The target is the ribosome-associated translation inhibitor RaiA, from Actinomycetota.

Target sequence: MQLQVKGKNLEVNDSIRSYVERKLQKLDRRVHELTRVEIELTVEKNPSIAESQVAEATVHLKGRTLRARETARDMKAAIDELADKLVRQVRDIHDKRVDGRKHFDEPELENPVEAEITES

Starting minibinder sequence: SMTLDELRNKLFELAYENPEYEGAAFKYYDKRADKIDDAEEKGSGALEAIKERAAAMFYYLIQEIEANQ

Predicted complex (target, then binder):
């Protein structure tokens, strides 16, 4: 994926950027390498808002755009929740049914070590 | 000899171009991604073998789709 991270009322330092990159690895595995992912991290200035740390995402899939927003008292927690939500949304898209009723038979692997590993 | 990432991207392109395979291809794709995620979280010493199995599966699925075009 092509990840862009920007801040609003927040400086996005290398620590936060690395945290976002690490937490979105699961998403990266589930999308095309050219998929654009835009993350905006915001700190709400209104003192009456207890969950002031906001993480928002836009994921540009082929023919579809996903959006998600999570808030928390801690930015890393907001990012954690955002990443989990994005993976669920992408998985839900992947579960759609297709006319034509095609299926794949999983090939039988002859490598006993691989089979043993997958069973554990 | 394509990398796991190259095979993943090829499979995505073929699944989007072939609507009758889209749901099934993504289902098997996500199953392999889940196994890699689990192995990384566990710190499994078999992570590279799991990635090689994923690559072999993606290669197989690509061949199945291309054979039926």
């Amino acid at each position: 994926m092509q990840l862009q991270v920007k801040g609003k009322n927040l400086e996005v330092n290398d620590s936060i950027r690395s945290y976002v990159e690490r937490k979105l690895q699961k998403l990266d595995r589930r999308v095309h390498e050219l998929t654009r992912v835009e993350i905006e991290l915001t700190v709400e200035k209104n003192p009456s808002i207890a969950e002031s740390q906001v993480a928002e995402a836009t994921v540009h899939l082929k023919g579809r755009t996903l959006r998600a927003r999570e808030t928390a008292r801690d930015m890393k927690a907001a990012i954690d929740e955002l990443a989990d939500k994005l993976v669920r949304q992408v998985r839900d898209i992947h579960d759609k049914r297709v006319d034509g009723r095609k299926h794949f038979d999983e090939p039988e692997l002859e490598n006993p070590v691989e089979a043993e590993i997958t069973e554990s | 000899s394509m990398t796991l990432d190259e095979l993943r991207n090829k499979l995505f392109e073929l699944a989007y171009e072939n609507p009758e395979y889209e749901g099934a291809a993504f289902k098997y794709y996500d199953k392999r991604a889940d196994k890699i995620d689990d192995a990384e979280e566990k710190g499994s010493g078999a992570l590279e073998a799991i990635k090689e199995r994923a690559a072999a599966m993606f290669y197989y699925l690509i061949q199945e789709i291309e054979a039926n075009q």

All structures and binding outcomes here are computed predictions, with no experiment behind them.

Q: Is predicted binding better after the swaps A25E and E41S in the starting binder, or not?

A: Not. It's worse, so the starting design remains the incumbent, the best design so far. Both swaps lie in helix 2. Binder E25 still rests against target F104, but puts a charge beside that aromatic ring, while S41 gives up a salt bridge to target K26. The pose shifts, and contacts with target K102 and a salt bridge to target R30 disappear. Either swap could be responsible.

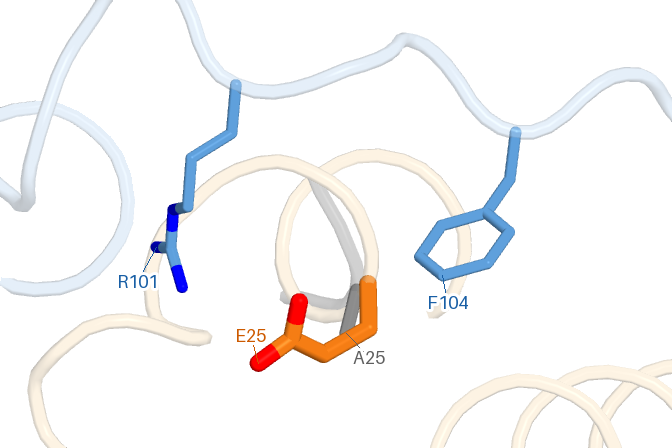
A25E beside target R101 and F104, with the old side chain gray, the new one orange and target residues blue. These views use one predicted model apiece and draw its polar contacts as dashes; the description keeps to bonds found in a majority of the models.

Q: Do R8E, A24P and D30S bring about stronger predicted binding than the incumbent's?

A: No, predicted binding weakens greatly, and the mutant cannot be placed reliably on the target. In the incumbent, R8 in helix 1 hydrogen-bonds to the backbone of target V31, and D30 in helix 2 engages target R30 and H94. The swaps may undo these links, and proline, lacking a backbone amide hydrogen, may distort helix 2.

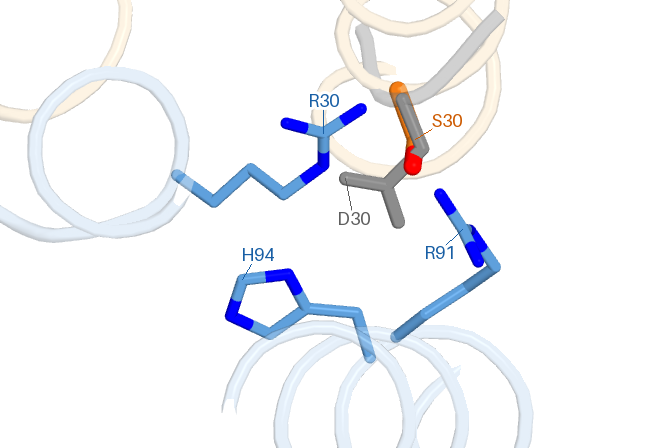
D30S beside target R30, R91 and H94.

Q: Would you keep the mutant carrying D37H and R53E, or drop it?

A: Drop it; modelled binding suffers badly, and no dependable pose emerges. Binder D37 in helix 2 normally forms salt bridges with target R29 and R30, which histidine cannot replace. R53 in helix 3 lies against target L109, in an acidic stretch that may repel a glutamate.

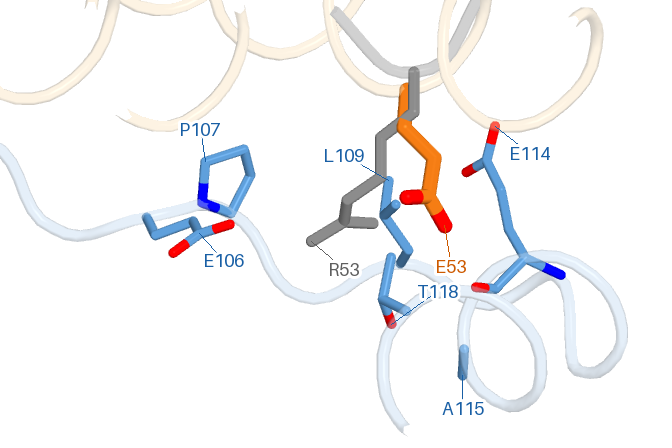
R53E laid onto the incumbent's pose, near target E106, P107, L109 and E114.

Q: Predict the direction in which Y28L shifts affinity for the target.

A: Upward; predicted affinity rises sharply, and this mutant becomes the incumbent. The tyrosine in helix 2 touches target F104 and hydrogen-bonds to its backbone. Leucine forfeits that bond but nestles against both F104 and E106 of the target. Binder Y60 now reaches target F104, and binder E22 and F26 reach target R97, though a few contacts elsewhere lapse. The smaller nonpolar side chain probably lets the target loop settle more comfortably.

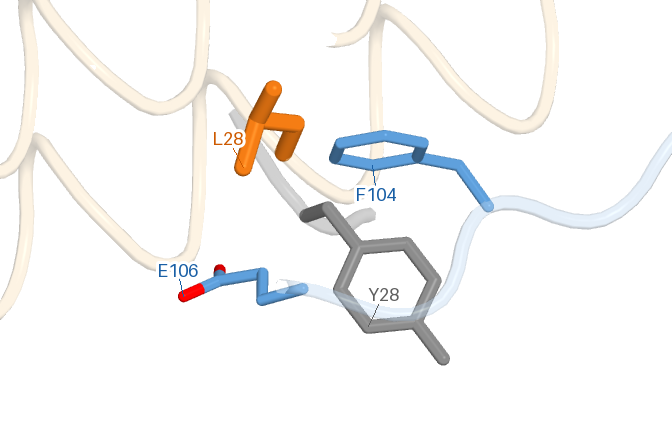
Y28L beside target F104 and E106.

Q: In your view, do R32N and I36K make the binder stick better in the prediction?

A: No, they make predicted binding much worse. In helix 2, N32 loses the salt bridges that arginine makes with target E106 and E114. Binder K36 touches target R29 as isoleucine does, but brings a positive charge toward it. Lost attraction and added repulsion may both contribute.

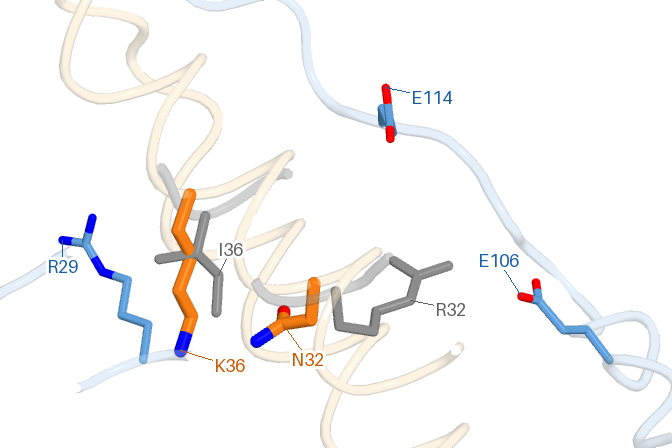
R32N and I36K beside target R29, E106 and E114.

Q: Is computed binding better after D30F, R32W and A46G, or not?

A: Not. It's worse. Binder F30 lies against target R30, V90 and R91, but sacrifices the aspartate's salt bridges to those arginines and its hydrogen bond to target H94. Binder W32 trades salt bridges for a hydrogen bond to target E106, and the loop swap A46G removes a faint touch on target I117. Aromatic bulk seems a poor substitute for charge pairing here.

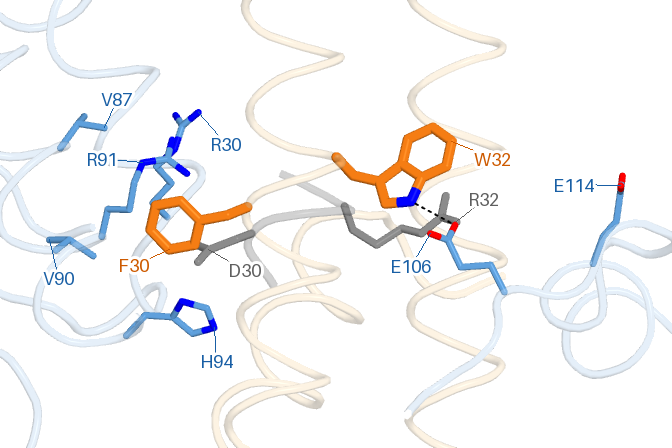
D30F and R32W among target R30, V90, R91, H94, E106 and E114.

Q: Do D38P and E64K give stronger modelled binding than the incumbent has?

A: No, modelled binding weakens severely, leaving the pose uncertain. Binder D38 has no lasting target contact, but a proline there could disrupt helix 2 right beside D37. E64 in helix 3 only grazes target H103 and F104, so its contacts say little about the charge reversal.

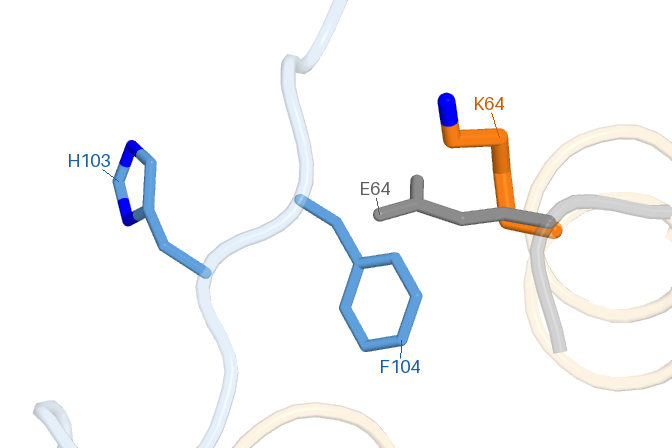
E64K beside target H103 and F104.

Q: Would you keep or drop the mutant with E22D and L28N?

A: Drop it; predicted binding suffers. In helix 2, D22 retains the salt bridge to target R97 and adds another to R101. Binder N28, however, only skims target F104, and binder Y60 loses hold of that ring. The nonpolar fit around leucine appears to be worth more than the added charge pairing, although the swaps are not tested separately.

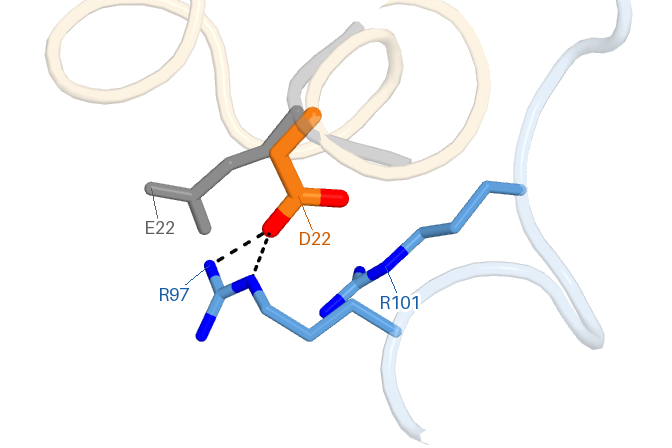
E22D beside target R97 and R101.

Q: Predict which way F26S, D37F and E40Y move affinity for the target.

A: Downward; expected affinity drops steeply, with no trustworthy pose to inspect. All the swaps alter helix 2. In the incumbent, F26 leans on target H94 and R97, D37 pairs with target R29 and R30, and E40 also pairs with R29. Removing both the ring and the acids plausibly strips away much of this helix's grip.

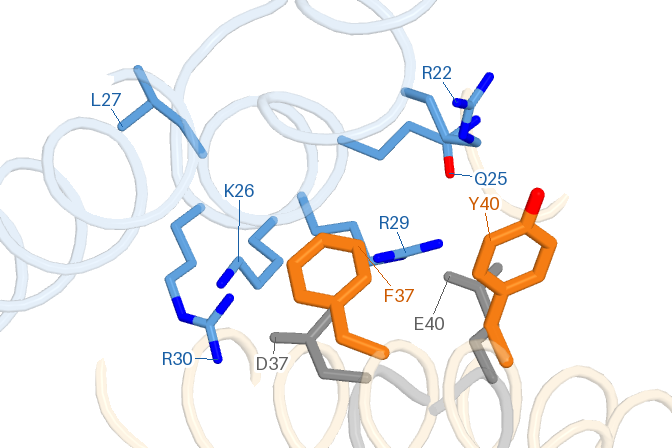
D37F and E40Y laid onto the incumbent's pose, near target K26, R29 and R30.

Q: What is your view: are E20Q, E41W and M57L predicted to make the binder stick better?

A: No, they make computed binding far worse. Binder Q20 keeps its backbone hydrogen bond to target K102 but no longer packs there, and W41 loses a marginal contact with target K26. In helix 3, M57 fits against target E106 and P107, whereas leucine merely brushes E106. Binder R53 and Y60 also lose contacts, so the branched side chain may unsettle the target loop.

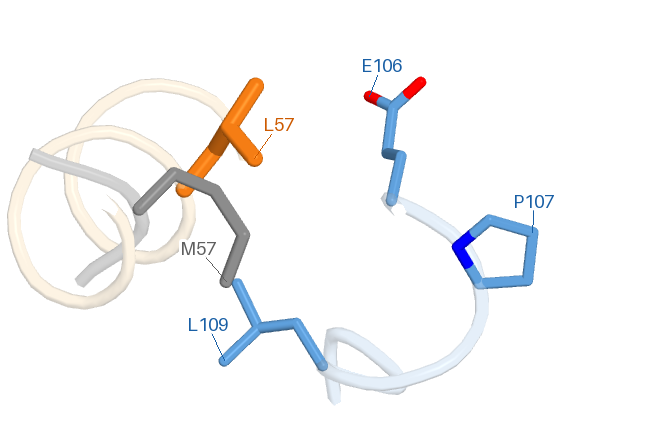
M57L beside target E106, P107 and L109.

Q: Is predicted binding better after Y29I, R53W and L61V, or not?

A: Better, yes, and this mutant becomes the incumbent, with Y28L retained. Binder I29 sits against target R30, where tyrosine only grazes target R29. Binder W53 gives up arginine's salt bridge to target E106 and spreads over the target's nonpolar L109, P112 and V113. Binder V61 still meets target F104, though L28 slips away from it. Improved nonpolar contact may explain the gain, but no swap can claim it alone.

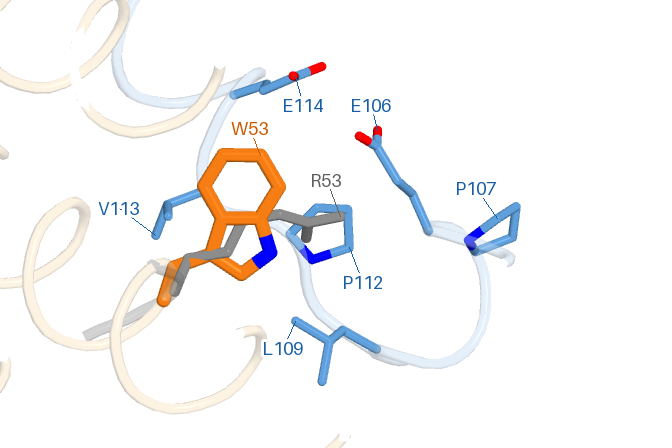
R53W among target E106, L109, P112, V113 and E114.

Q: Does E41D bring about stronger computed binding than the incumbent's?

A: No; computed binding roughly matches that of the incumbent, which stays. The shorter acid in helix 2 forms a salt bridge with target K26, where E41 has no steady partner. That pairing seems to add little, perhaps because water competes for both charges.

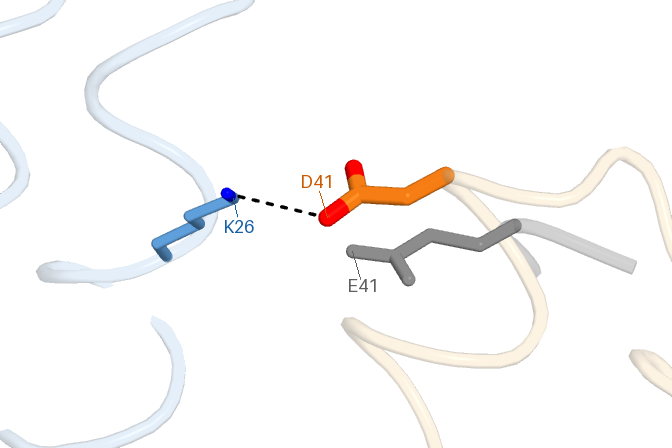
E41D beside target K26.

Q: Would you keep the mutant with R8Q, E20Q and D34P, or drop it?

A: Drop it; predicted binding suffers heavily. Binder Q8 extends its hydrogen bonding to the backbone of target D28 and R29, while Q20 again retains only its backbone bond to target K102. Binder P34 loses the aspartate's salt bridges to target R30 and R91 and may bend helix 2, making it a likely but unproven cause.

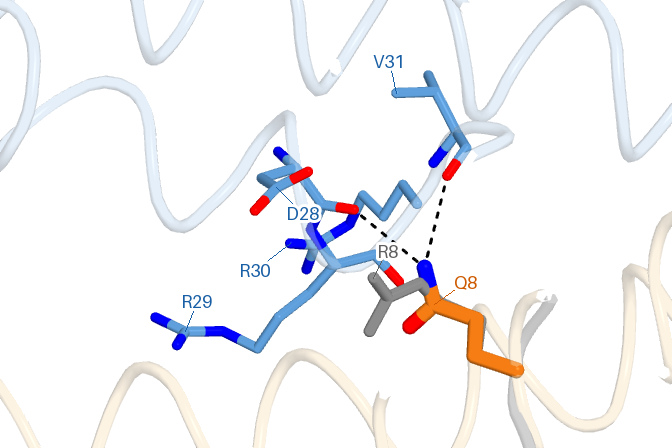
R8Q beside target D28, R29, R30 and V31.

Q: Predict the direction in which E13Q, K31V and A33L shift affinity.

A: Downward; modelled affinity falls a long way. Binder Q13 preserves the hydrogen bond to target H32, and L33 touches target R29 and R30 as alanine does. Binder V31 loses lysine's salt bridge to target E106, and binder N9, F12 and F26 shed contacts too. The missing charge may matter, as may crowding by the larger residue at position 33.

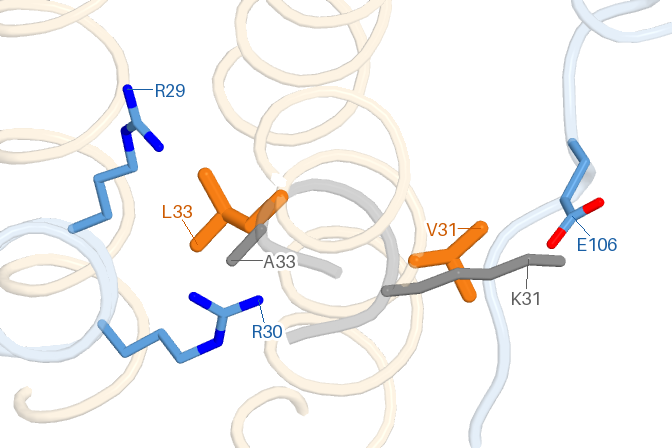
A33L and K31V beside target R29, R30 and E106.

Q: Would you expect Y16H, D30A and E40K to make the binder stick better to the target?

A: No, they make predicted binding much worse. H16 in helix 1 maintains the contact with target K62, but binder A30 no longer reaches target R91 or H94. Binder K40 replaces a salt bridge to target R29 with a nearby like charge, which probably repels it.

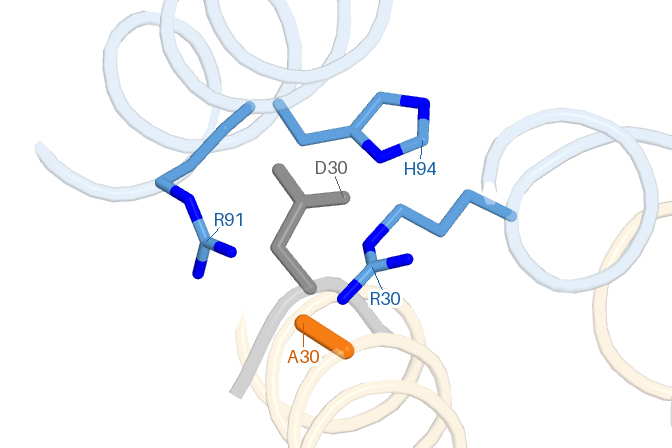
D30A beside target R30, R91 and H94.

Q: Is modelled binding better after W53H and V61L, or not?

A: Better, yes, and this mutant takes over as incumbent. In helix 3, H53 keeps only the contact with target L109, while the restored L61 meets target F104 as valine does. Binder L28 regains target F104 and E106, and Y60 regains F104, as binder Y21, A24 and I65 let go of it. The seating of this target loop may matter more than a large ring at position 53, though the swaps' effects cannot be separated.

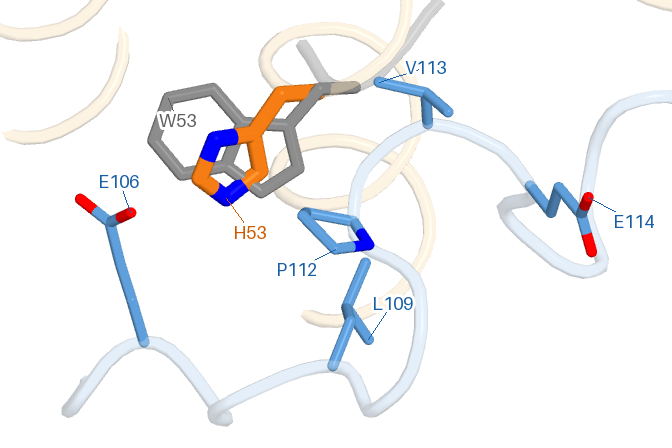
W53H among target E106, L109, P112, V113 and E114.

This last incumbent is the best design overall. It differs from the start by Y28L, Y29I and R53H, and is predicted to bind far better, with a confidently modelled interface.

Final sequence: SMTLDELRNKLFELAYENPEYEGAAFKLIDKRADKIDDAEEKGSGALEAIKEHAAAMFYYLIQEIEANQ

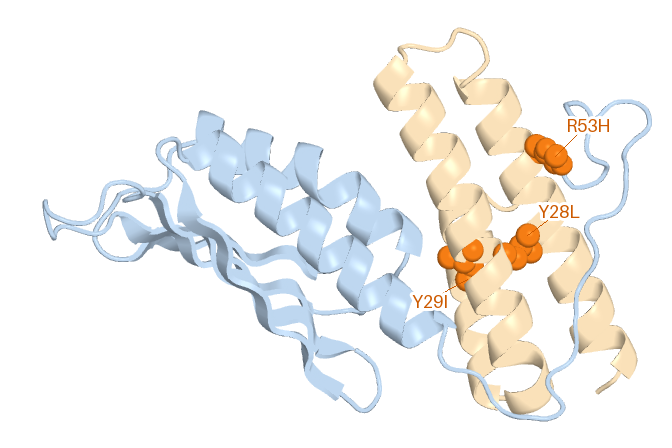
The whole final complex, with the target pale blue, the binder pale orange and side chains that differ from the start as orange spheres.

Against this target, the predictions favor a helix 2 with complementary charges: acids at binder positions 34, 37 and 40 for target R29, R30 and R91, aspartate at 30 for target H94, and basic residues at 31 and 32 for target E106. In helix 1, binder R8, N9 and E13 supply hydrogen bonds to the target loop from V31 to E33, while the rings of binder F12 and F26 meet target H94.

They also favor a largely nonpolar bed for the target stretch from F104 to L109, built from binder L28, M57, Y60 and L61, with histidine at 53. Leucine at 28 has the clearest support, since most other preferences rest on combined swaps or on contacts alone. The predictions argue against prolines in helix 2, removing or reversing its paired charges at the positions above, and polar replacements at binder positions 25 and 28. An extra salt bridge from binder position 41 brings no clear predicted gain.